Q: What is the target, and where does the binder sit?

A: It is a MalT-like TPR region domain-containing protein from leotiomyceta, possibly just one domain of it. The binder, a nanobody, is modelled against a mostly helical surface beside the target's N-terminal loop. Every structure here, and every verdict on whether binding rises, falls or holds, is computed rather than measured.

Q: Here are the sequences, each numbered sequentially, without an antibody numbering scheme.

Target: MRETVGERDFYTANVAHKIAEHLIRLGRNEEAIAMINDALEIWSVDPNAHKNEIARTTFLKGKLLSDMGEMQKASIAFRVACGLRKDITKEARDLNSLTMEDFDEIVAFWAR

Starting binder: QVQLQESGGGLVQPGGSLRLSCAASGDISDNLIMGWYRQAPGHQRELVAVKGRRYYIKYTESVKGRFTISRDNARKMVYLQMNSLKPEDTAVYYCNAVDPLLLLLGDDDGDYWGQGTQVTVSS

In silico complex, binder last:
Amino acid sequence: MRETVGERDFYTANVAHKIAEHLIRLGRNEEAIAMINDALEIWSVDPNAHKNEIARTTFLKGKLLSDMGEMQKASIAFRVACGLRKDITKEARDLNSLTMEDFDEIVAFWAR
Amino acid sequence: QVQLQESGGGLVQPGGSLRLSCAASGDISDNLIMGWYRQAPGHQRELVAVKGRRYYIKYTESVKGRFTISRDNARKMVYLQMNSLKPEDTAVYYCNAVDPLLLLLGDDDGDYWGQGTQVTVSS
Repeated sequence: MRETVGERDFYTANVAHKIAEHLIRLGRNEEAIAMINDALEIWSVDPNAHKNEIARTTFLKGKLLSDMGEMQKASIAFRVACGLRKDITKEARDLNSLTMEDFDEIVAFWAR
Repeated sequence: QVQLQESGGGLVQPGGSLRLSCAASGDISDNLIMGWYRQAPGHQRELVAVKGRRYYIKYTESVKGRFTISRDNARKMVYLQMNSLKPEDTAVYYCNAVDPLLLLLGDDDGDYWGQGTQVTVSS
């Protein structure tokens, strides 16, 4: 991905998401949460322009928080992720039927 | 379900300083953008300064170089250090917290306001 002013920050957010996925696989959950929150903050500067990325990263956050026993925070994350995905795809689906692949599909191939 | 409580307002002479504090409680999201707005009599409420969790900071032009926003995420506090105060800074200052992800869904649950604290700058 090429870097420009402003686009460097959004490129960095996608990298942070991928790092968080690796940290989760390594069992480093608190570090993963920090990387997820960093990515979400960067996109939140212009959230309407980044709905797809926000939806995916927030879904990852929900799954991780749920695994960590943080059920109230997980519920909020899932509400955001599923609401945004529905808005993007125009397709309502139950949370229990959704996987990360359903969210990878809504982001650009190079960000997967 | 975020509650905000401001403190630190008061009367100060031109050139003086004040530090505003805002304590947040309730279900505090990790992604809140917090900050300060102000409203002088007969004027619309205007942004003063906002800060995200780590990176995002924005100031209105008239306060740049004089005001500094900061956060203590562990204590759930946001501060506004106001230096070189001018009579034009006289206003009620409101703490604000926004969850931009909830607002993105069109949900009003993501926008919270404090009661306000008066700042008066006069000789």

How do they meet?

A: The binder's CDR1 lies by the target's N37, L40 and K61, CDR2 by D38 and E41, and CDR3 over a largely nonpolar patch including I54, V80 and L84. Each step alters the parent, the best binder so far.

Q: Are L101V and L104V, in CDR3, expected to increase affinity?

A: No, a large decrease is expected. In the parent, L101 rests against the target's L40, I54 and V80, and L104 against P47, N48, K51 and L84. The variant cannot be placed reliably. Valine may be too short at one or both positions.

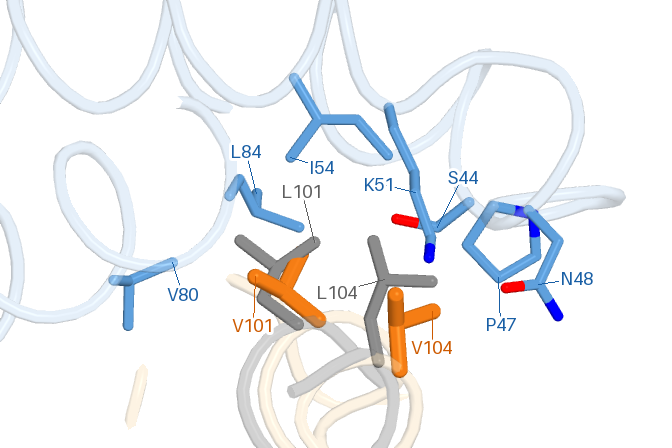
L101V and L104V near the target's P47, I54, V80 and L84, with old side chains gray, new ones orange and target residues blue. The close-ups each come from a single predicted structure, whose polar contacts are dashed; the description keeps to bonds found in a majority of the models.

Q: Characterise the effect of N31S in CDR1 with L101I.

A: Neutral: predicted binding is about the same. S31 gives up asparagine's contact with the target's L40 and hydrogen bond to K61. I101 keeps L40 and I54 and trades V80 for S44, so a similarly sized hydrophobe seems acceptable. The parent stays.

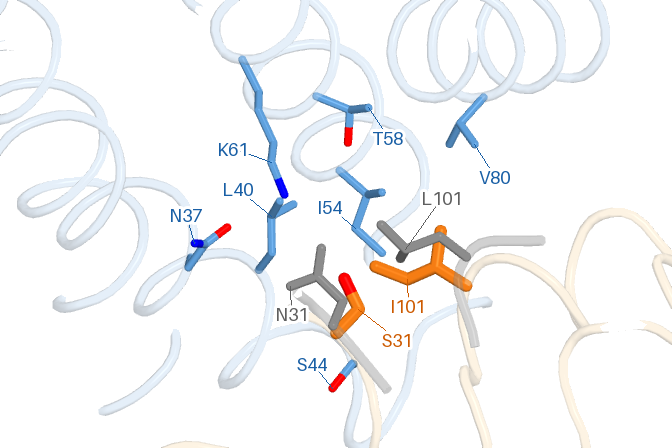
N31S and L101I with the target's L40, S44, I54 and K61.

Q: What would you expect Y55K, in CDR2, to do to binding?

A: Probably weaken it greatly. Y55 lies against the target's D38 and E41 and hydrogen-bonds to both, reaching E41 through the backbone. Lysine might seem to suit those acids, yet no convincing complex emerges. Nonpolar packing may matter more here than opposite charge.

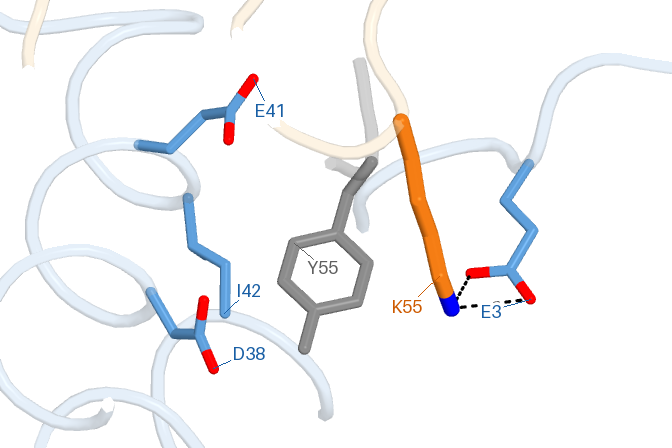
Y55K beside the target's D38, E41 and I42.

Q: True or false: the Y55D, Y56G variant would outperform the parent.

A: False, it is predicted to underperform badly. The changes remove both CDR2 rings, including the one at 56 that touches the target's V45, and no dependable pose remains. Aspartate could repel D38 and E41, and glycine could loosen the loop.

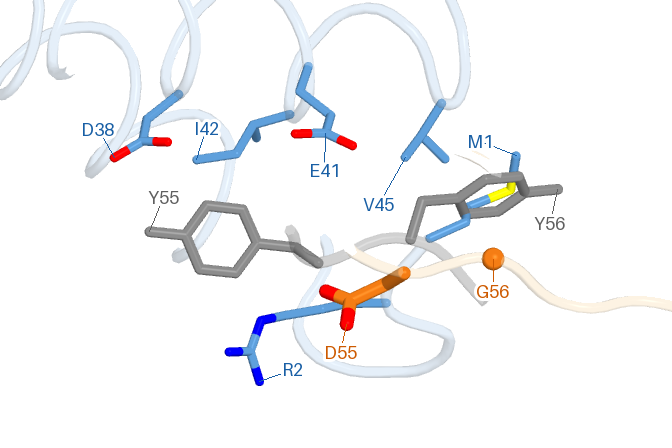
Y55D and Y56G near the target's D38, E41 and V45.

Q: Is I33F, in CDR1, expected to increase affinity?

A: Yes, an increase is expected. I33 has no lasting contact, whereas the larger ring reaches the target's E41 and S44, plausibly filling a gap. The binder's N31 gains a hydrogen bond to S44, though it leaves L40 and D30 slips off N37. This variant becomes the parent.

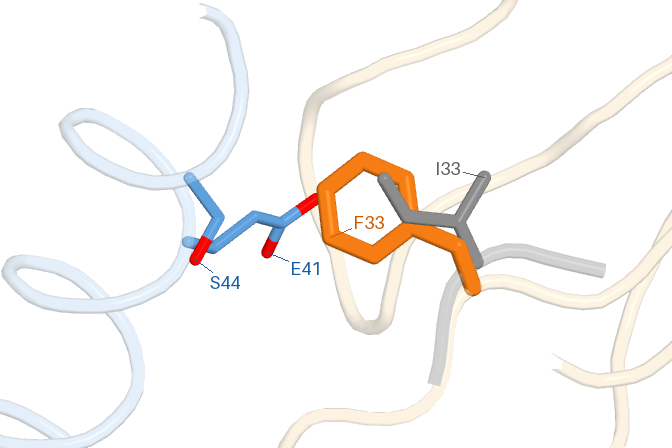
I33F with the target's E41 and S44.

Q: Characterise the effect of Y55I with Y56S.

A: Favourable: predicted binding improves, and both are carried forward. I55 loses tyrosine's hydrogen bond to the target's D38, but still lies against D38 and E41 and adds nonpolar I42. S56 gives up V45, and both backbone bonds to E41 survive. The binder's R53 also loses its salt bridge to D38. Better nonpolar fit may outweigh these losses, though neither change can take sole credit.

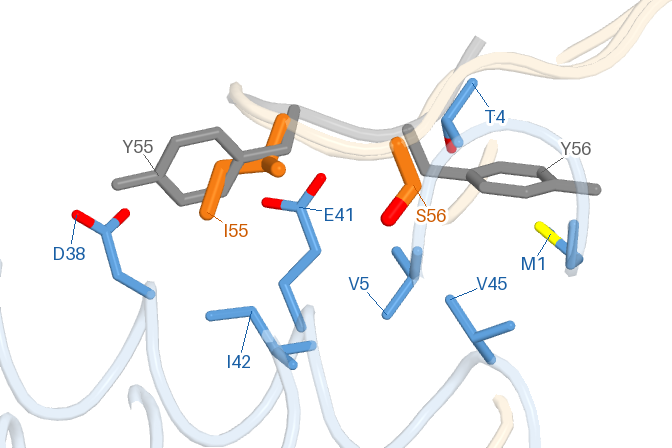
Y55I and Y56S by the target's D38, E41, I42 and V45.

Q: What would I55F with Y59W, both in CDR2, do to binding?

A: Probably nothing, so the parent stays. F55 keeps the target's E41 and I42 and trades D38 for V5, which suggests room for a ring. Y59 only grazes E3, and W59 finds no regular partner.

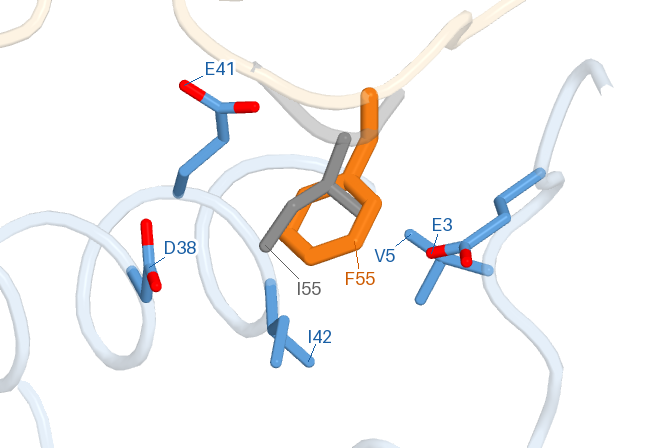
I55F among the target's V5, D38, E41 and I42.

Q: True or false: G52I, in CDR2, would outperform the parent.

A: False, it is predicted to fall far short. G52 just brushes the target's E41, and with isoleucine the binder finds no reliable placement. A branched side chain may crowd the interface or distort the neighbouring backbone that bonds to E41.

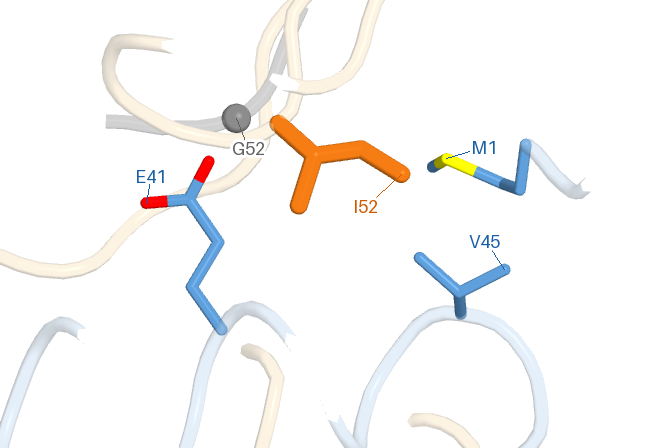
G52I laid onto the parent's pose, near the target's M1, E41 and V45.

Q: Are R54W and I57Y, in CDR2, expected to increase affinity?

A: No, a large decrease is expected. W54 lies against the target's N37 and E41 but forfeits arginine's salt bridge to D38. Y57 swaps a backbone bond with T4 for packing and a hydrogen bond at E3. The binder's I55 and L101 also lose some packing. The missing charge pair is a plausible cause, but either ring could disturb the fit.

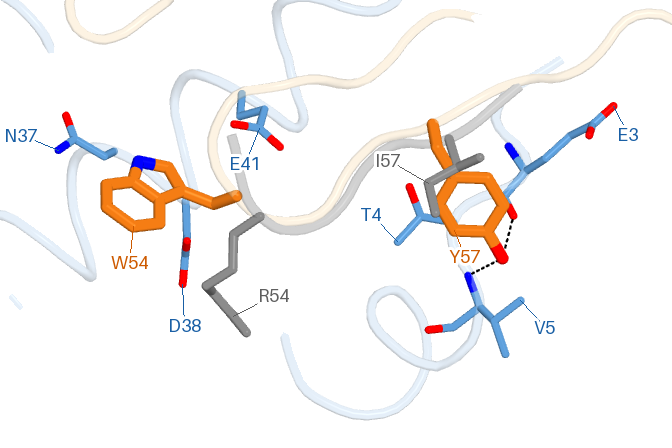
R54W and I57Y with the target's E3, T4, N37, D38 and E41.

Q: Characterise the effect of I57T.

A: Neutral: predicted binding is essentially unaltered, and the parent stays. The backbone bond to the target's T4 goes, and threonine merely skims E3, so that bond seems to contribute little.

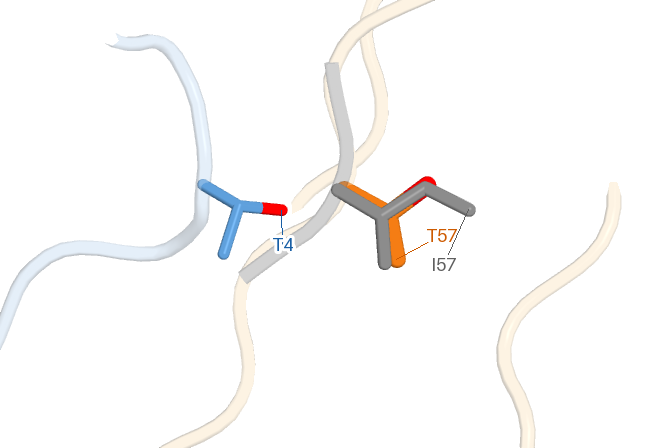
I57T beside the target's T4.

Q: What would you expect from I55L with I57L?

A: Probably no difference in binding, so neither is kept. L55 reproduces isoleucine's contacts with the target's D38, E41 and I42, as suits a similar hydrophobe. L57 loses the T4 bond and only grazes the N-terminal loop.

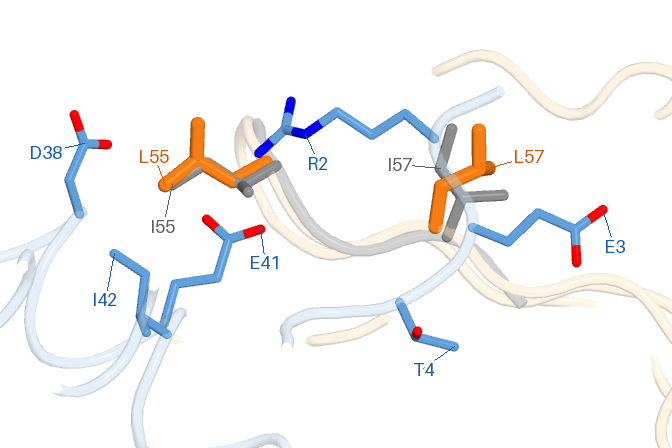
I55L and I57L near the target's E3, T4, D38, E41 and I42.

Q: True or false: I57Q with L105I, in CDR3, would outperform the parent.

A: True, it is predicted to, and it becomes the parent. Q57 also trades the T4 bond for glancing contact. I105 keeps the target's V80 and L84 while shifting from G83 to R79. Its branching may fit that helix better, but the two changes are not separated.

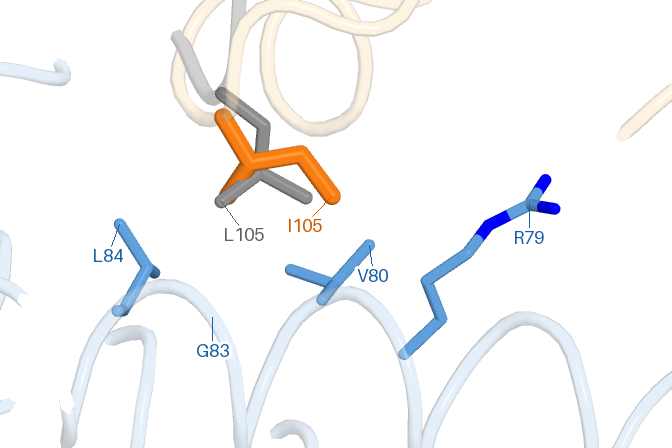
L105I against the target's R79, V80, G83 and L84.

Q: Are R53V and S56D, in CDR2, expected to increase affinity?

A: No, a large decrease is expected. V53 keeps the backbone bond to the target's E41. S56 both bonds to E41 and rests against it, whereas D56 makes no stable contact, and the binder's I55 comes off D38. Repulsion between acids is plausible, as is a cost from removing arginine near this acidic surface.

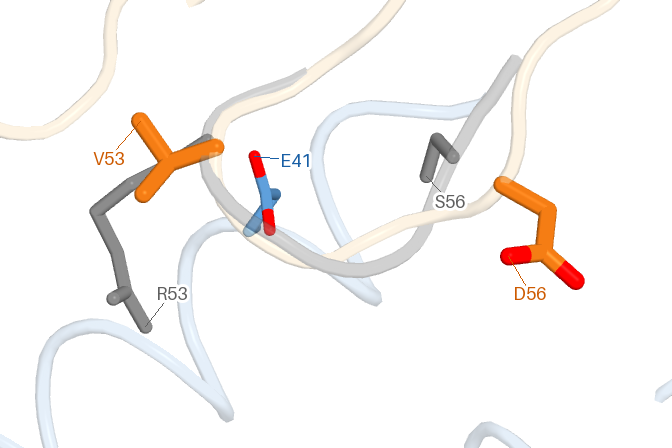
R53V and S56D by the target's E41, with the parent laid onto the variant's pose.

Q: Characterise the effect of D30S in CDR1 with L101Y.

A: Strongly unfavourable: predicted binding suffers. S30 loses aspartate's salt bridges to the target's K61 and K73. Y101 keeps leucine's partners, adds S44 and P47, and hydrogen-bonds to the backbone of L40 and S44. However, the binder's N31 and P100 lose S44, and L104 loses P47. The ring may displace its neighbours, or the lost charge may dominate.

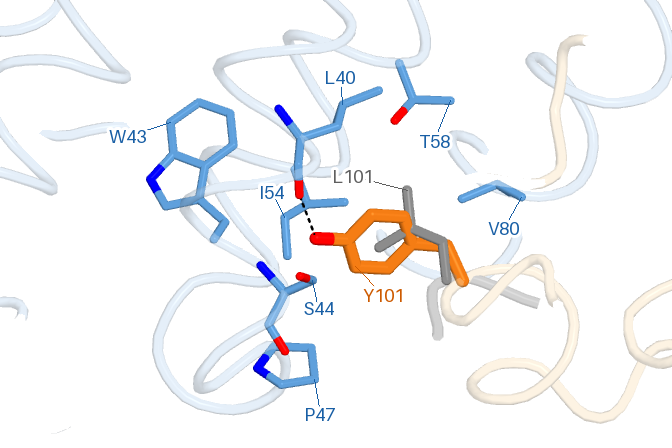
L101Y among the target's L40, S44, P47, I54 and V80.

Q: What would P100V, in CDR3, do to binding?

A: Probably nothing, so the parent stays. Valine keeps proline's contact with the target's S44 and adds P47, while the binder's D30 loses its bridge to K73. Either small nonpolar residue seems to serve.

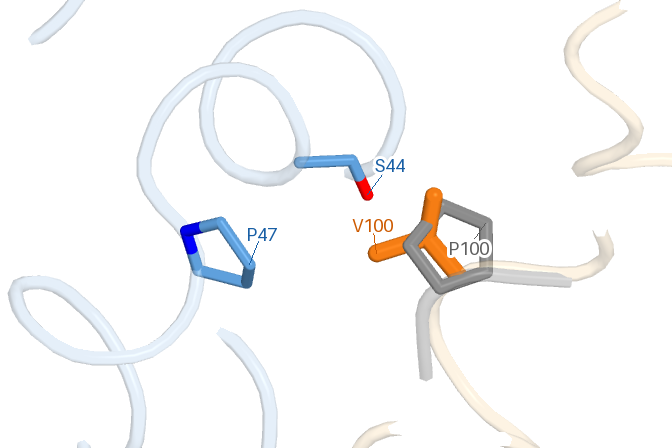
P100V with the target's S44 and P47.

Q: True or false: L101R would outperform the parent.

A: False, it is predicted to do far worse. Arginine still touches the target's I54 and V80 and hydrogen-bonds to T58, but loses L40. The binder's N31 switches its bond from S44 to K61. One new hydrogen bond probably cannot repay putting a charge in a nonpolar patch.

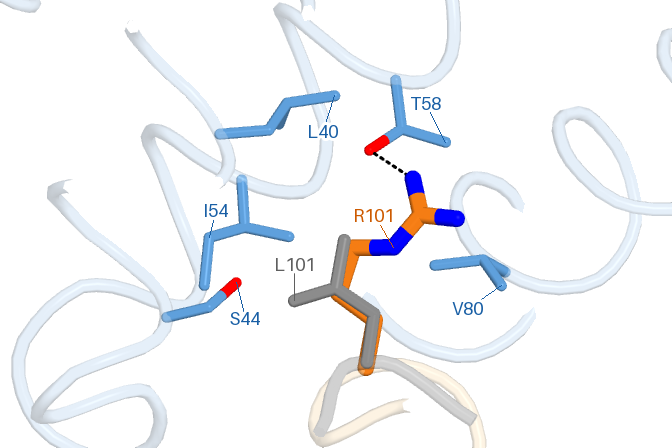
L101R near the target's L40, I54, T58 and V80.

Q: Are I55F and L103R, the latter in CDR3, expected to increase affinity?

A: No, no change is expected, and neither is kept. F55 retains isoleucine's partners and adds the target's R8, and the binder's S56 gains a hydrogen bond to E41. The contacts do not explain why this brings no benefit. Position 103 has no consistent partner either way, which may be why it accepts a charge.

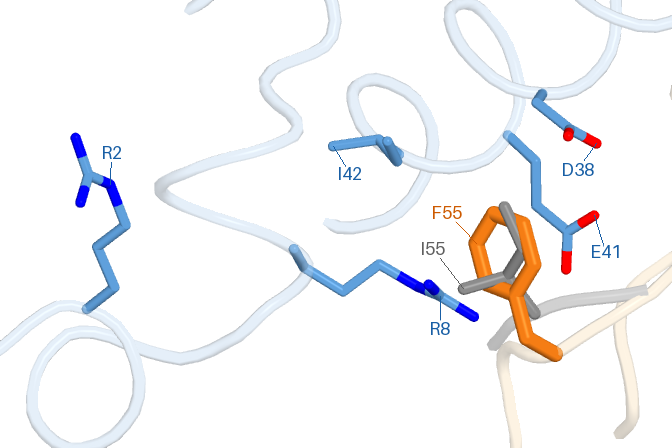
I55F with the target's R8, D38, E41 and I42.

Q: Characterise the effect of F33P with I55N.

A: Strongly unfavourable: predicted binding suffers, and no trustworthy pose is found. Proline removes the ring lying on the target's E41 and S44 and may bend CDR1, while asparagine puts a polar group where isoleucine meets I42. Either could be responsible.

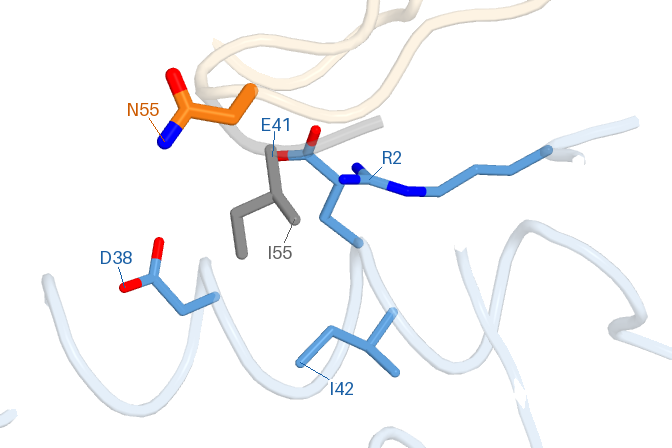
I55N laid onto the parent's pose, near the target's D38, E41 and I42.

Q: What would you expect Q57T to do to binding?

A: Probably nothing, so Q57 stays. Glutamine brushes the target's R2, E3 and T4, and threonine only E3. Since threonine also ties with isoleucine here, the earlier gain more likely comes from L105I, though that remains an inference.

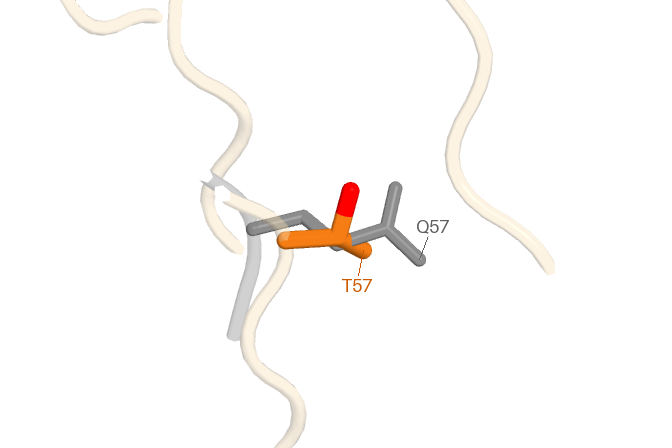
Q57T, with no target residue close enough to be drawn.

Q: Which design comes out best?

A: The one carrying I33F, Y55I, Y56S, I57Q and L105I. It is predicted to bind far better than the start, with a confidently modelled interface.

Its sequence: QVQLQESGGGLVQPGGSLRLSCAASGDISDNLFMGWYRQAPGHQRELVAVKGRRISQKYTESVKGRFTISRDNARKMVYLQMNSLKPEDTAVYYCNAVDPLLLLIGDDDGDYWGQGTQVTVSS

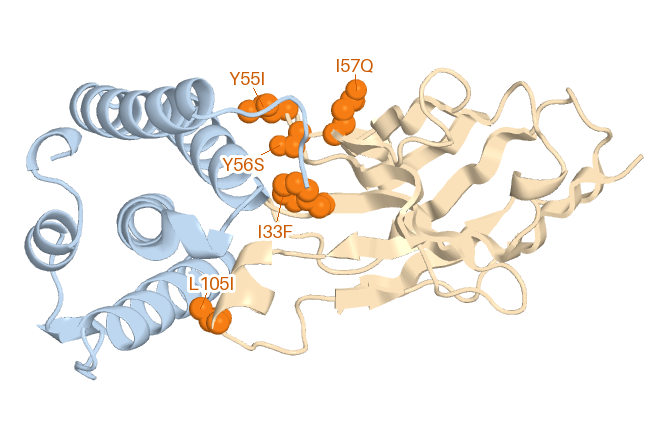
The final complex, target pale blue and binder pale orange, with side chains that differ from the start as orange spheres.

Q: What does this target want from a binder?

A: The predictions favour close packing around the target's E41, which the CDR2 backbone holds from 53 through 56. Phenylalanine suits binder position 33, and glycine 52. Position 55 favours a sizeable hydrophobe, with isoleucine, leucine and phenylalanine comparable, alongside serine at 56.

In CDR3, they favour medium aliphatic side chains: leucine or isoleucine at 101 against the target's L40 and I54, leucine at 104 by P47 and L84, and isoleucine at 105 on V80 and L84. Salt bridges flank this packing, from the binder's D30 to K61 and K73, R54 to D38, and D107 to R79, though none is tested alone. Positions 57, 59, 100 and 103 appear more forgiving.

The clearest things to avoid are isoleucine at 52, lysine at 55 and arginine at 101. On the weaker evidence of paired changes, the predictions also disfavour aspartate or asparagine at 55, aspartate at 56, proline at 33, tyrosine at 101, shortening both 101 and 104, and removing the charges at 30, 53 or 54.